Side-chain edits in a nanobody modelled against a RelE/ParE family toxin

The target, a bacterial RelE/ParE family toxin from a type II toxin-antitoxin system, has the sequence MIGIQWRTKALRQLKKIADQGQREKIFAAVDELRSFPDCRNVKKLKGRDQYRLRVGKWRVIFTKSLEILYIEEVKRRDEHTN

The starting binder, a nanobody of 123 residues, has the sequence QVQLQESGGGLVQAGGSLRLSCTASGRTSSILTMGWFRQAPGKEREFVATVVLVVGRTDYADSVKGRFTISRDNAKNTVYLQMNSLKPEDTAVYYCAAGRGSYLNRVSEVEYWGQGTQVTVSS

In silico complex, binder last:
Amino acid sequence: MIGIQWRTKALRQLKKIADQGQREKIFAAVDELRSFPDCRNVKKLKGRDQYRLRVGKWRVIFTKSLEILYIEEVKRRDEHTN
Amino acid sequence: QVQLQESGGGLVQAGGSLRLSCTASGRTSSILTMGWFRQAPGKEREFVATVVLVVGRTDYADSVKGRFTISRDNAKNTVYLQMNSLKPEDTAVYYCAAGRGSYLNRVSEVEYWGQGTQVTVSS
């Protein structure tokens, strides 16, 4: 059973998103990571110990240590990034 | 550092109601979830209710579903526990809890505790 912990940086980034619907969509998508690695919209980032979850216009960067996923960043996605 | 301050405990007759409050202060930007645990004499501290502050998702122990309601006021960094239809078995010290987990329903997940407030339900 995978735990999910939000880093302070990611929490601040989530809270800065003005639209409540987008915050809820991101939070719900992150909560579904409890099924990791059996998850949609996730890729491991090349050359890094990081993963990317795509949520509409947003990407969520997370890492895994033991049985915990650490939510590291919530960033707006642009067309030049995966 | 986060500090949690509870209020609202007291003595009430069975069937009655109480509302507990918990205000967080300090570096509250690191808190995702707040909630309540309780501990009756001779028993382990047990989960009661939680709310995820940024989105409002709630969760309740089965023993309190339908009777207790947790709510939040983010502008005041405060959560409330409305306890209705109280029973003698609800008698306990109620502790405010806070942390960074999406689920704050186990003692091991709690990063910050309040000092507790006594709730006593008489028959």
């Amino acid at each position: 059973m995978i735990g999910i912990q939000w880093r302070t940086k990611a929490l601040r980034q989530l809270k800065k998103i003005a639209d409540q619907g987008q915050r809820e969509k991101i939070f719900a998508a992150v909560d579904e990571l409890r099924s990791f690695p059996d998850c949609r919209n996730v890729k491991k980032l090349k050359g890094r110990d990081q993963y990317r979850l795509r949520v509409g216009k947003w990407r969520v960067i997370f890492t895994k240590s033991l049985e915990i996923l650490y939510i590291e960043e919530v960033k707006r996605r642009d067309e030049h990034t995966n | 550092q986060v500090q949690l301050q509870e209020s609202g405990g007291g003595l009430v007759q069975a069937g009655g109601s109480l509302r507990l409050s918990c205000t967080a202060s300090g570096r509250t930007s690191s808190i995702l979830t707040m909630g309540w645990f309780r501990q009756a004499p001779g028993k382990e501290r047990e989960f009661v209710a939680t709310v995820v502050l940024v989105v409002g998702r709630t969760d309740y122990a089965d023993s309190v579903k339908g009777r207790f309601t947790i709510s939040r006021d983010n502008a005041k960094n405060t959560v409330y526990l409305q306890m209705n239809s109280l029973k003698p078995e609800d008698t306990a010290v109620y502790y405010c809890a806070a942390g960074r987990g999406s689920y704050l329903n186990r003692v091991s997940e709690v990063e910050y505790w309040g000092q507790g407030t006594q709730v006593t339900v008489s028959s």

The site on the target comprises a strand carrying I4, Q5 and W6, the loop residue R7, and helical surface that includes L11, L14, K15, E24, F27, D31 and R34. Numbering is sequential along each chain and follows no antibody scheme. All structures and binding outcomes here are computed, and none is measured. Each trial is compared with the parent, the best design up to that point.

The first trial, L32I in CDR1, shows essentially unchanged predicted binding. Isoleucine rests against the target's W6, L11 and F27 just as leucine does, suggesting that this hydrophobic patch accepts either branching pattern. The starting design remains the parent.

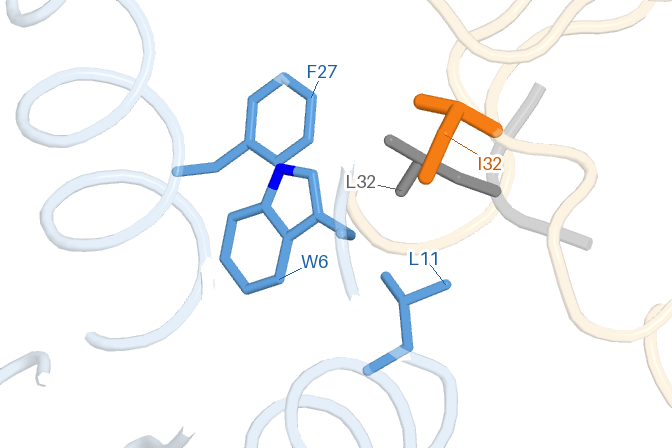
L32I beside the target's W6, L11 and F27, with the old side chain gray, the new one orange and target residues blue. The close-ups each come from a single predicted structure, whose polar contacts are dashed; the text goes by what most predictions agree on, which may be fewer bonds.

Evaluation of V52L in CDR2 predicts a large loss of binding. Valine lies against the target's F27, whereas the leucine variant cannot be placed reliably on the toxin. There may be too little room beside the ring for a longer side chain, and valine stays.

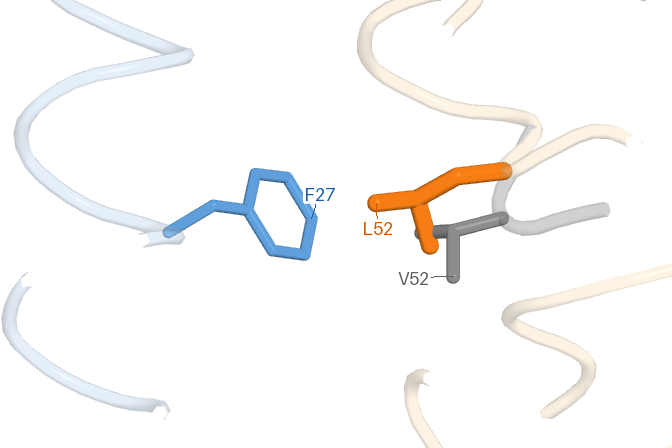
V52L with the target's F27.

For V54T+V55T, also in CDR2, the expected result is a steep fall in affinity. In the parent, V54 touches the target's L14, and V55 its E24 and F27; the variant has no dependable binding mode. Threonine keeps valine's shape but replaces a methyl with a hydroxyl, which is probably costly to bury here. Neither edit can be blamed separately, and both are dropped.

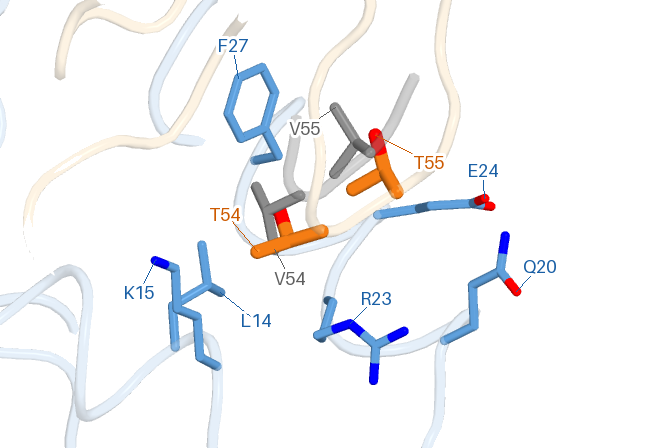
V54T+V55T with the target's L14, K15, Q20, R23, E24 and F27.

The V54L+Y103F variant shows better predicted binding. In CDR2, leucine keeps the contact with the target's L14 and extends to K15. In CDR3, phenylalanine still lies against the target's D31 and R34 but lacks tyrosine's hydrogen bonds to them. Added nonpolar contact might outweigh those bonds, although this trial cannot apportion the gain. The variant becomes the parent.

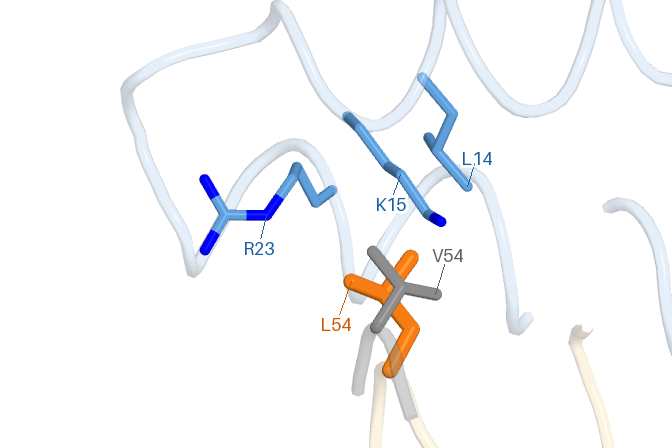
V54L with the target's L14, K15 and R23.

Binding is next evaluated for L32A, which neither helps nor hurts it in the model. Alanine retains the target's L11 but loses W6 and F27. The binder's S102 meanwhile gains contact with F27 and a hydrogen bond to the target's D31, which may compensate. The parent keeps leucine.

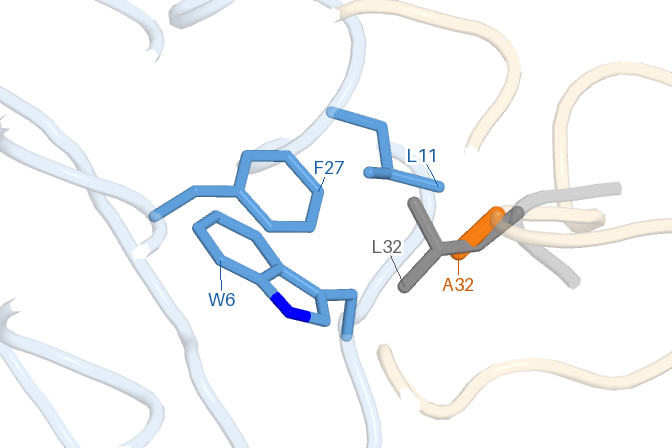
L32A with the target's W6, L11 and F27.

The computed effect of S102N in CDR3 is a gain in affinity. Serine already touches the target's I4, pairs with it backbone to backbone, and hydrogen-bonds to W6. Asparagine preserves all this while reaching the target's F27 and hydrogen-bonding to its D31. The longer amide plausibly ties strand and helix together, and the binder's R100 also gains a hydrogen bond to the backbone of W6. S102N is carried forward.

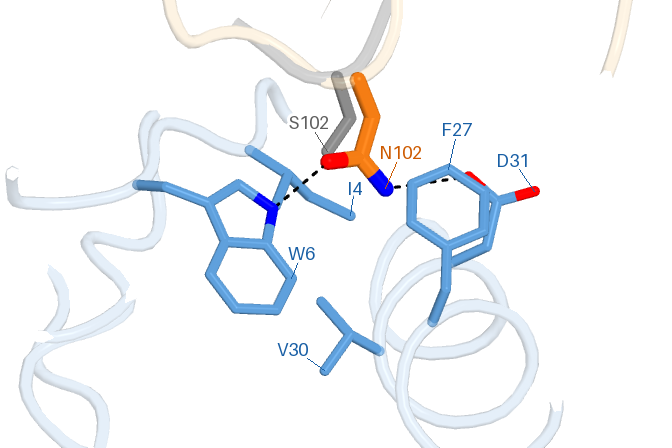
S102N with the target's I4, W6, F27, V30 and D31.

The N102Y variant shows far poorer predicted binding. Asparagine's links to the target's I4, W6, F27 and D31 give way to an uncertain docking. A space that accommodates serine and asparagine is probably too tight for an aromatic ring, and N102 is retained.

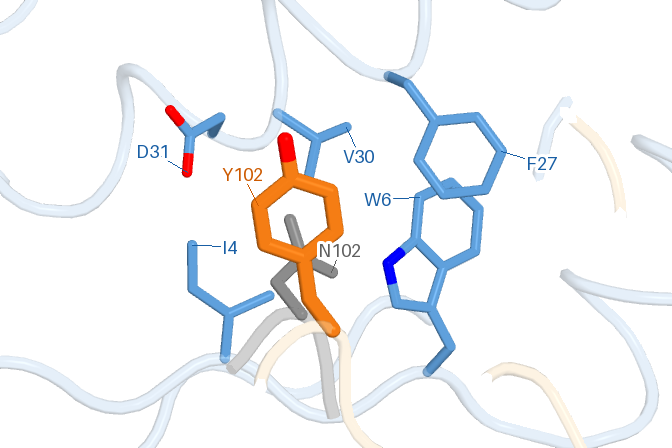
N102Y with the target's I4, W6, F27, V30 and D31.

Modelling I31V in CDR1 leaves binding about where it was. Both side chains only graze the target's L11 and K15, so the missing carbon presumably contributes little. The parent stands.

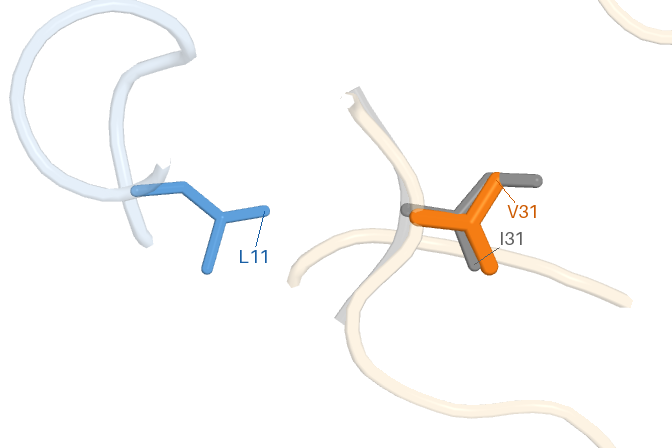
I31V with the target's L11.

For I31F+V52I, the prediction is a large loss of affinity. The parent's I31 skims the target's L11 and K15 and its V52 meets F27, but the variant finds no convincing position. Both edits add bulk. Crowding at position 52 would agree with V52L, though the phenylalanine could also be responsible. Neither is kept.

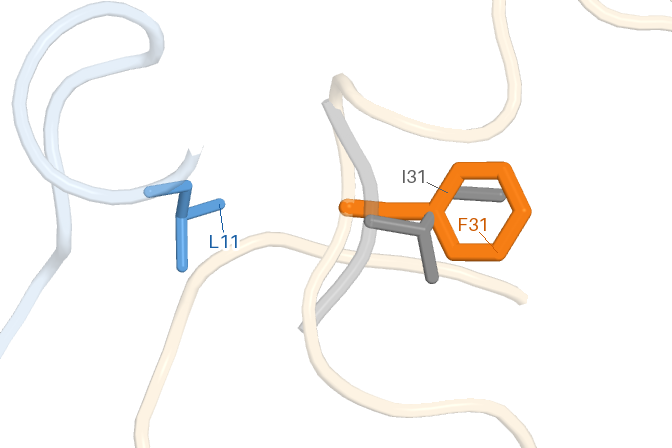
I31F with the target's L11.

The S29L+V55I variant shows poorer predicted binding. Position 29 in CDR1 keeps its backbone hydrogen bond to the target's K15, and position 55 still meets E24 and F27. The visible loss lies in CDR3, where N102 gives up its backbone pairing and packing with the target's I4. The added bulk may shift the binder away from the strand, but which edit does so is unresolved. Both are discarded.

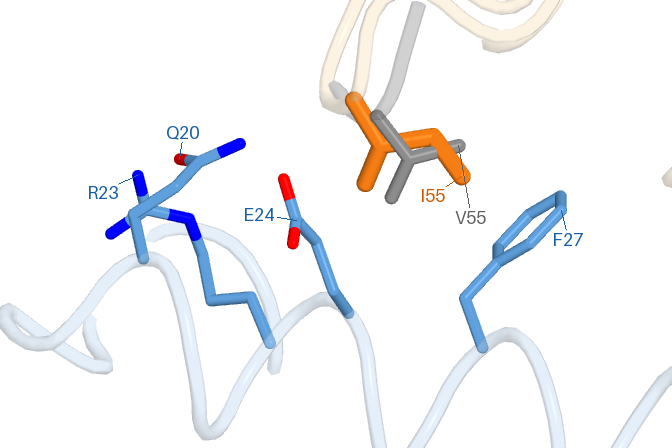
V55I with the target's Q20, R23, E24 and F27.

Evaluation of the reversion L54V predicts no real change in binding. Valine touches the target's L14 as leucine does, and its backbone gains a hydrogen bond to the target's Q20. With N102 present, either aliphatic residue appears adequate, which cautions against crediting the earlier gain to leucine alone. The parent keeps L54.

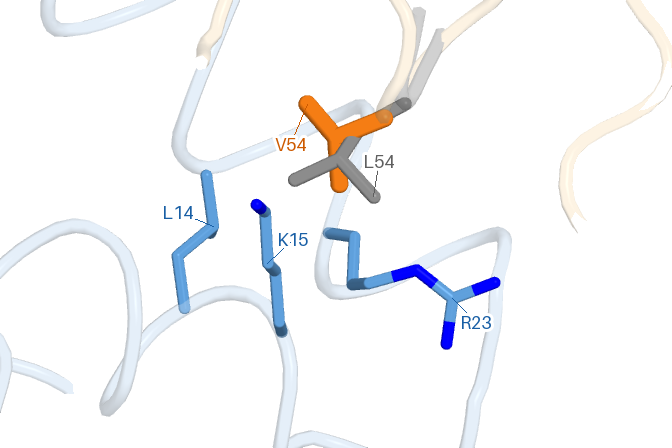
L54V with the target's L14, K15 and R23.

The expected consequence of R100D+G101I in CDR3 is much weaker affinity. In the parent, R100 hydrogen-bonds to the backbone of the target's W6, and G101 sits lightly against I4 and Q5. No credible complex emerges for the variant. Reversing a charge and replacing a flexible glycine with a branched residue could each disturb the pairing with the strand. The parent is unchanged.

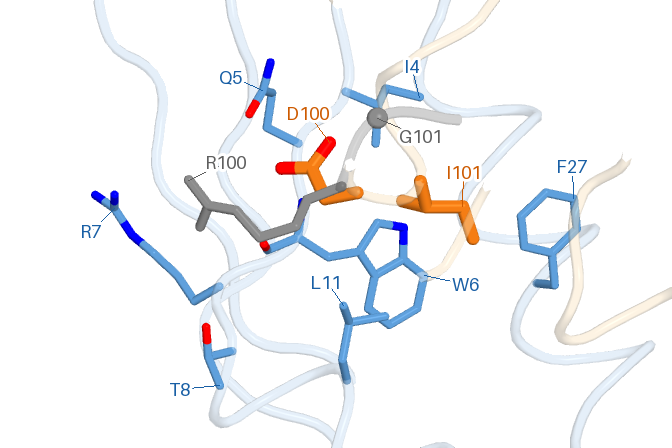
R100D+G101I laid onto the parent's pose, with the target's I4, Q5, W6, R7, T8, L11 and F27.

The E111D variant, also in CDR3, shows much poorer predicted binding. Glutamate only brushes the target's Q5, and aspartate has no consistent target contact, a difference too small to explain the result. However, N102 loses its backbone pairing with the target's I4, and R100 loses a hydrogen bond to W6. The longer glutamate may support the conformation of the loop, and it is retained.

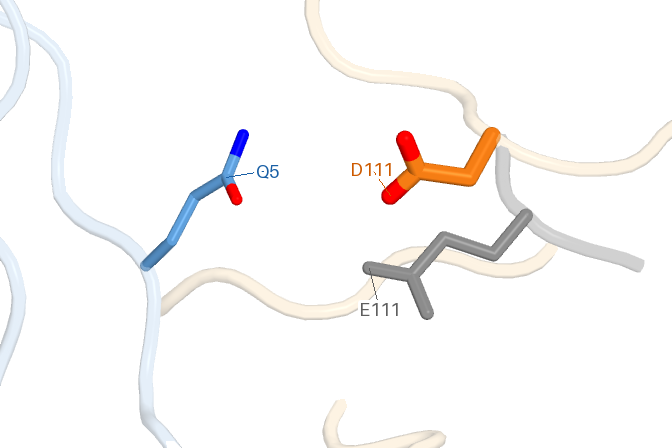
E111D with the target's Q5.

When V52N is evaluated, modelled binding declines. Asparagine still touches the target's F27, and the binder's E111 even gains a hydrogen bond to the target's Q5. A polar amide is probably a poorer neighbor for the ring than valine. Together with the more damaging V52L, this suggests a position that needs to be both compact and nonpolar, and valine stays.

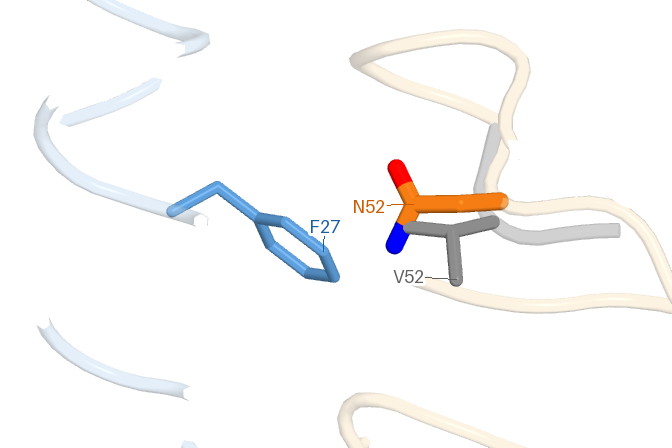
V52N with the target's F27.

For L32Y, the computed result is a loss of affinity. Tyrosine keeps the target's W6, L11 and F27 and adds L14, but the binder's R57 in CDR2 loses its salt bridge to the target's D31, and R100 loses a hydrogen bond to W6. Since isoleucine and alanine are tolerated, the ring probably overfills the patch and displaces contacts elsewhere. The edit is set aside.

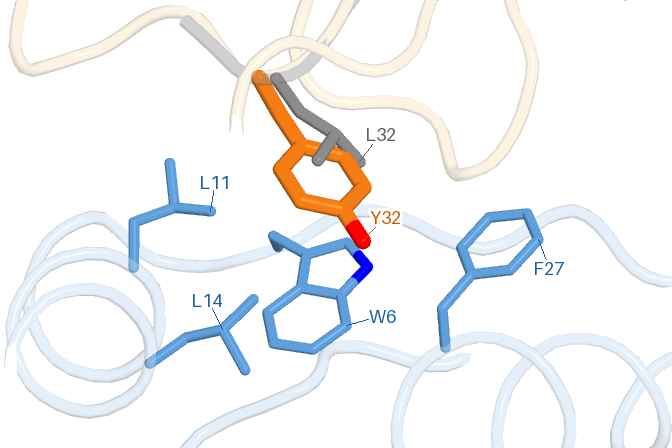
L32Y with the target's W6, L11, L14 and F27.

The I31L+R57D variant shows far poorer predicted binding, and its placement on the toxin is unreliable. The parent's I31 is marginal to the target's L11 and K15, whereas R57 lies on F27 and forms the salt bridge with D31, despite the like charge of the target's R34 nearby. Setting an aspartate against D31 is the likelier cause, although it is not tested alone. Both edits are dropped.

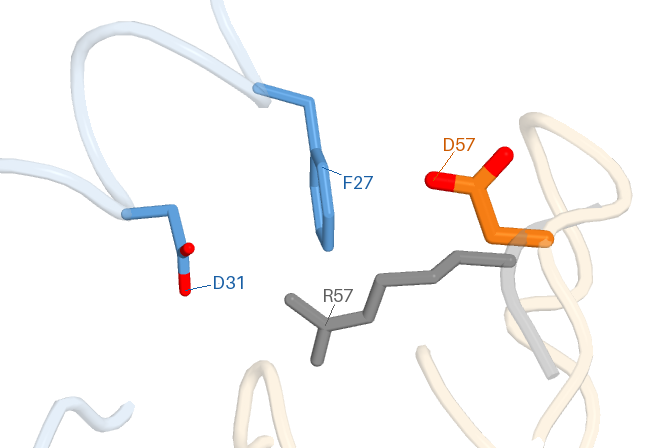
R57D with the target's F27 and D31.

Evaluated alone, I31T makes no real difference to predicted binding. Threonine, like isoleucine, makes only glancing contact with the target's L11 and K15. A hydroxyl probably costs little at the rim of the interface, where water can reach it. The parent keeps isoleucine.

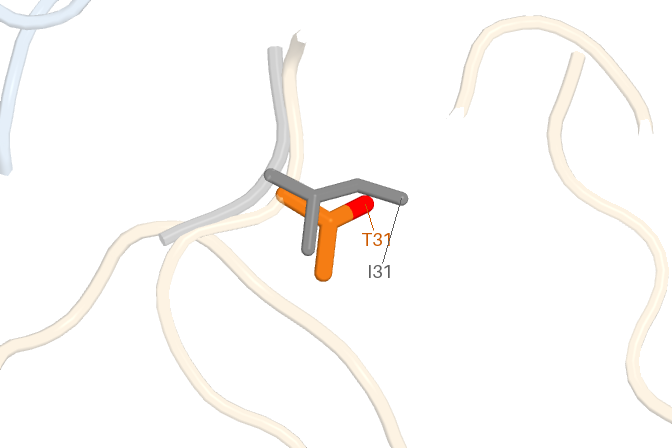
I31T, with no target residue close enough to be drawn.

With S30A in CDR1, affinity is expected to stay about the same. Serine lightly touches the target's T8 and L11, and alanine only L11. The hydroxyl appears dispensable, and the parent is unchanged.

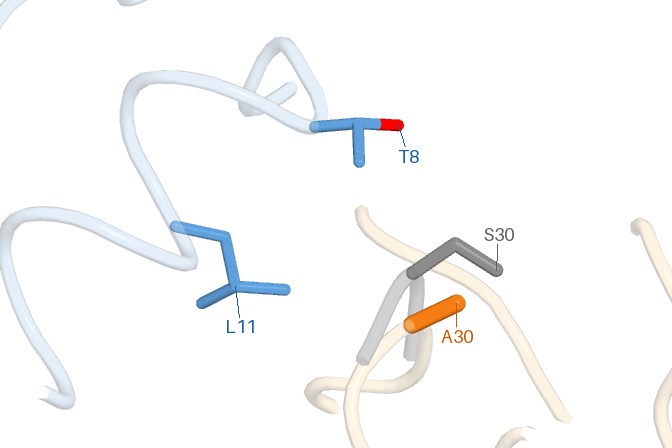
S30A with the target's T8 and L11.

The reversion F103Y shows better predicted binding. Phenylalanine in this parent contacts only the target's D31, while tyrosine lies against both D31 and R34 and hydrogen-bonds to them. A hydroxyl that can donate and accept plausibly suits this charged pair, and the gain comes even as the binder's L32 loses touch with the target's F27. Phenylalanine entered alongside V54L and before S102N, so it may never have helped, or its value may depend on its neighbor. Tyrosine is kept.

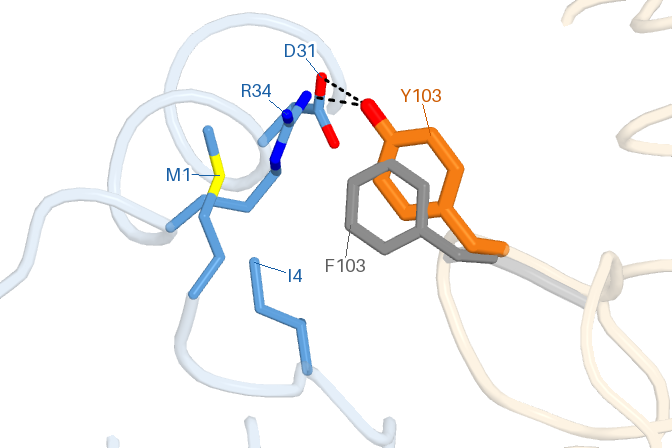
F103Y with the target's M1, I4, D31 and R34.

This variant is the best design overall. It differs from the start by V54L+S102N and is predicted to bind far better, although confidence in its interface is only moderate. Its sequence is QVQLQESGGGLVQAGGSLRLSCTASGRTSSILTMGWFRQAPGKEREFVATVVLLVGRTDYADSVKGRFTISRDNAKNTVYLQMNSLKPEDTAVYYCAAGRGNYLNRVSEVEYWGQGTQVTVSS

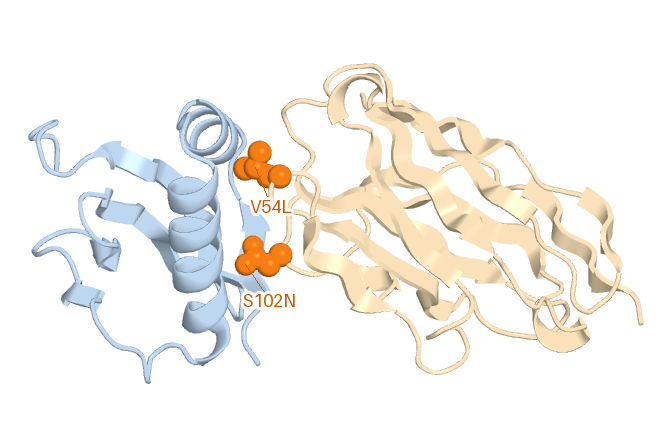
The final complex, with the target pale blue, the binder pale orange and the side chains that differ from the start shown as orange spheres.

The predictions favor a binder whose CDR3 pairs backbone to backbone with the target's I4 and W6, through positions 102 and 100. Asparagine is preferred at 102, where it also reaches the target's W6, F27 and D31, and tyrosine at 103, against D31 and R34. The binder's R57 supplies a positive charge opposite D31. Its E111 is best preserved despite little direct contact, and so are R100 and G101, although they were only tested together.

Across the target's hydrophobic patch, the predictions favor modest aliphatic side chains: valine at binder positions 52 and 55 against F27, leucine or valine at 54 against L14, and leucine, isoleucine or alanine at 32 near L11. Positions 30 and 31 tolerate the small changes tried. The clearest things to avoid are aromatic bulk at 32 or 102, a longer or polar residue at 52, and a shorter acid at 111. Evidence from paired edits also argues against threonines at 54 and 55 together, and against an acid facing the target's D31.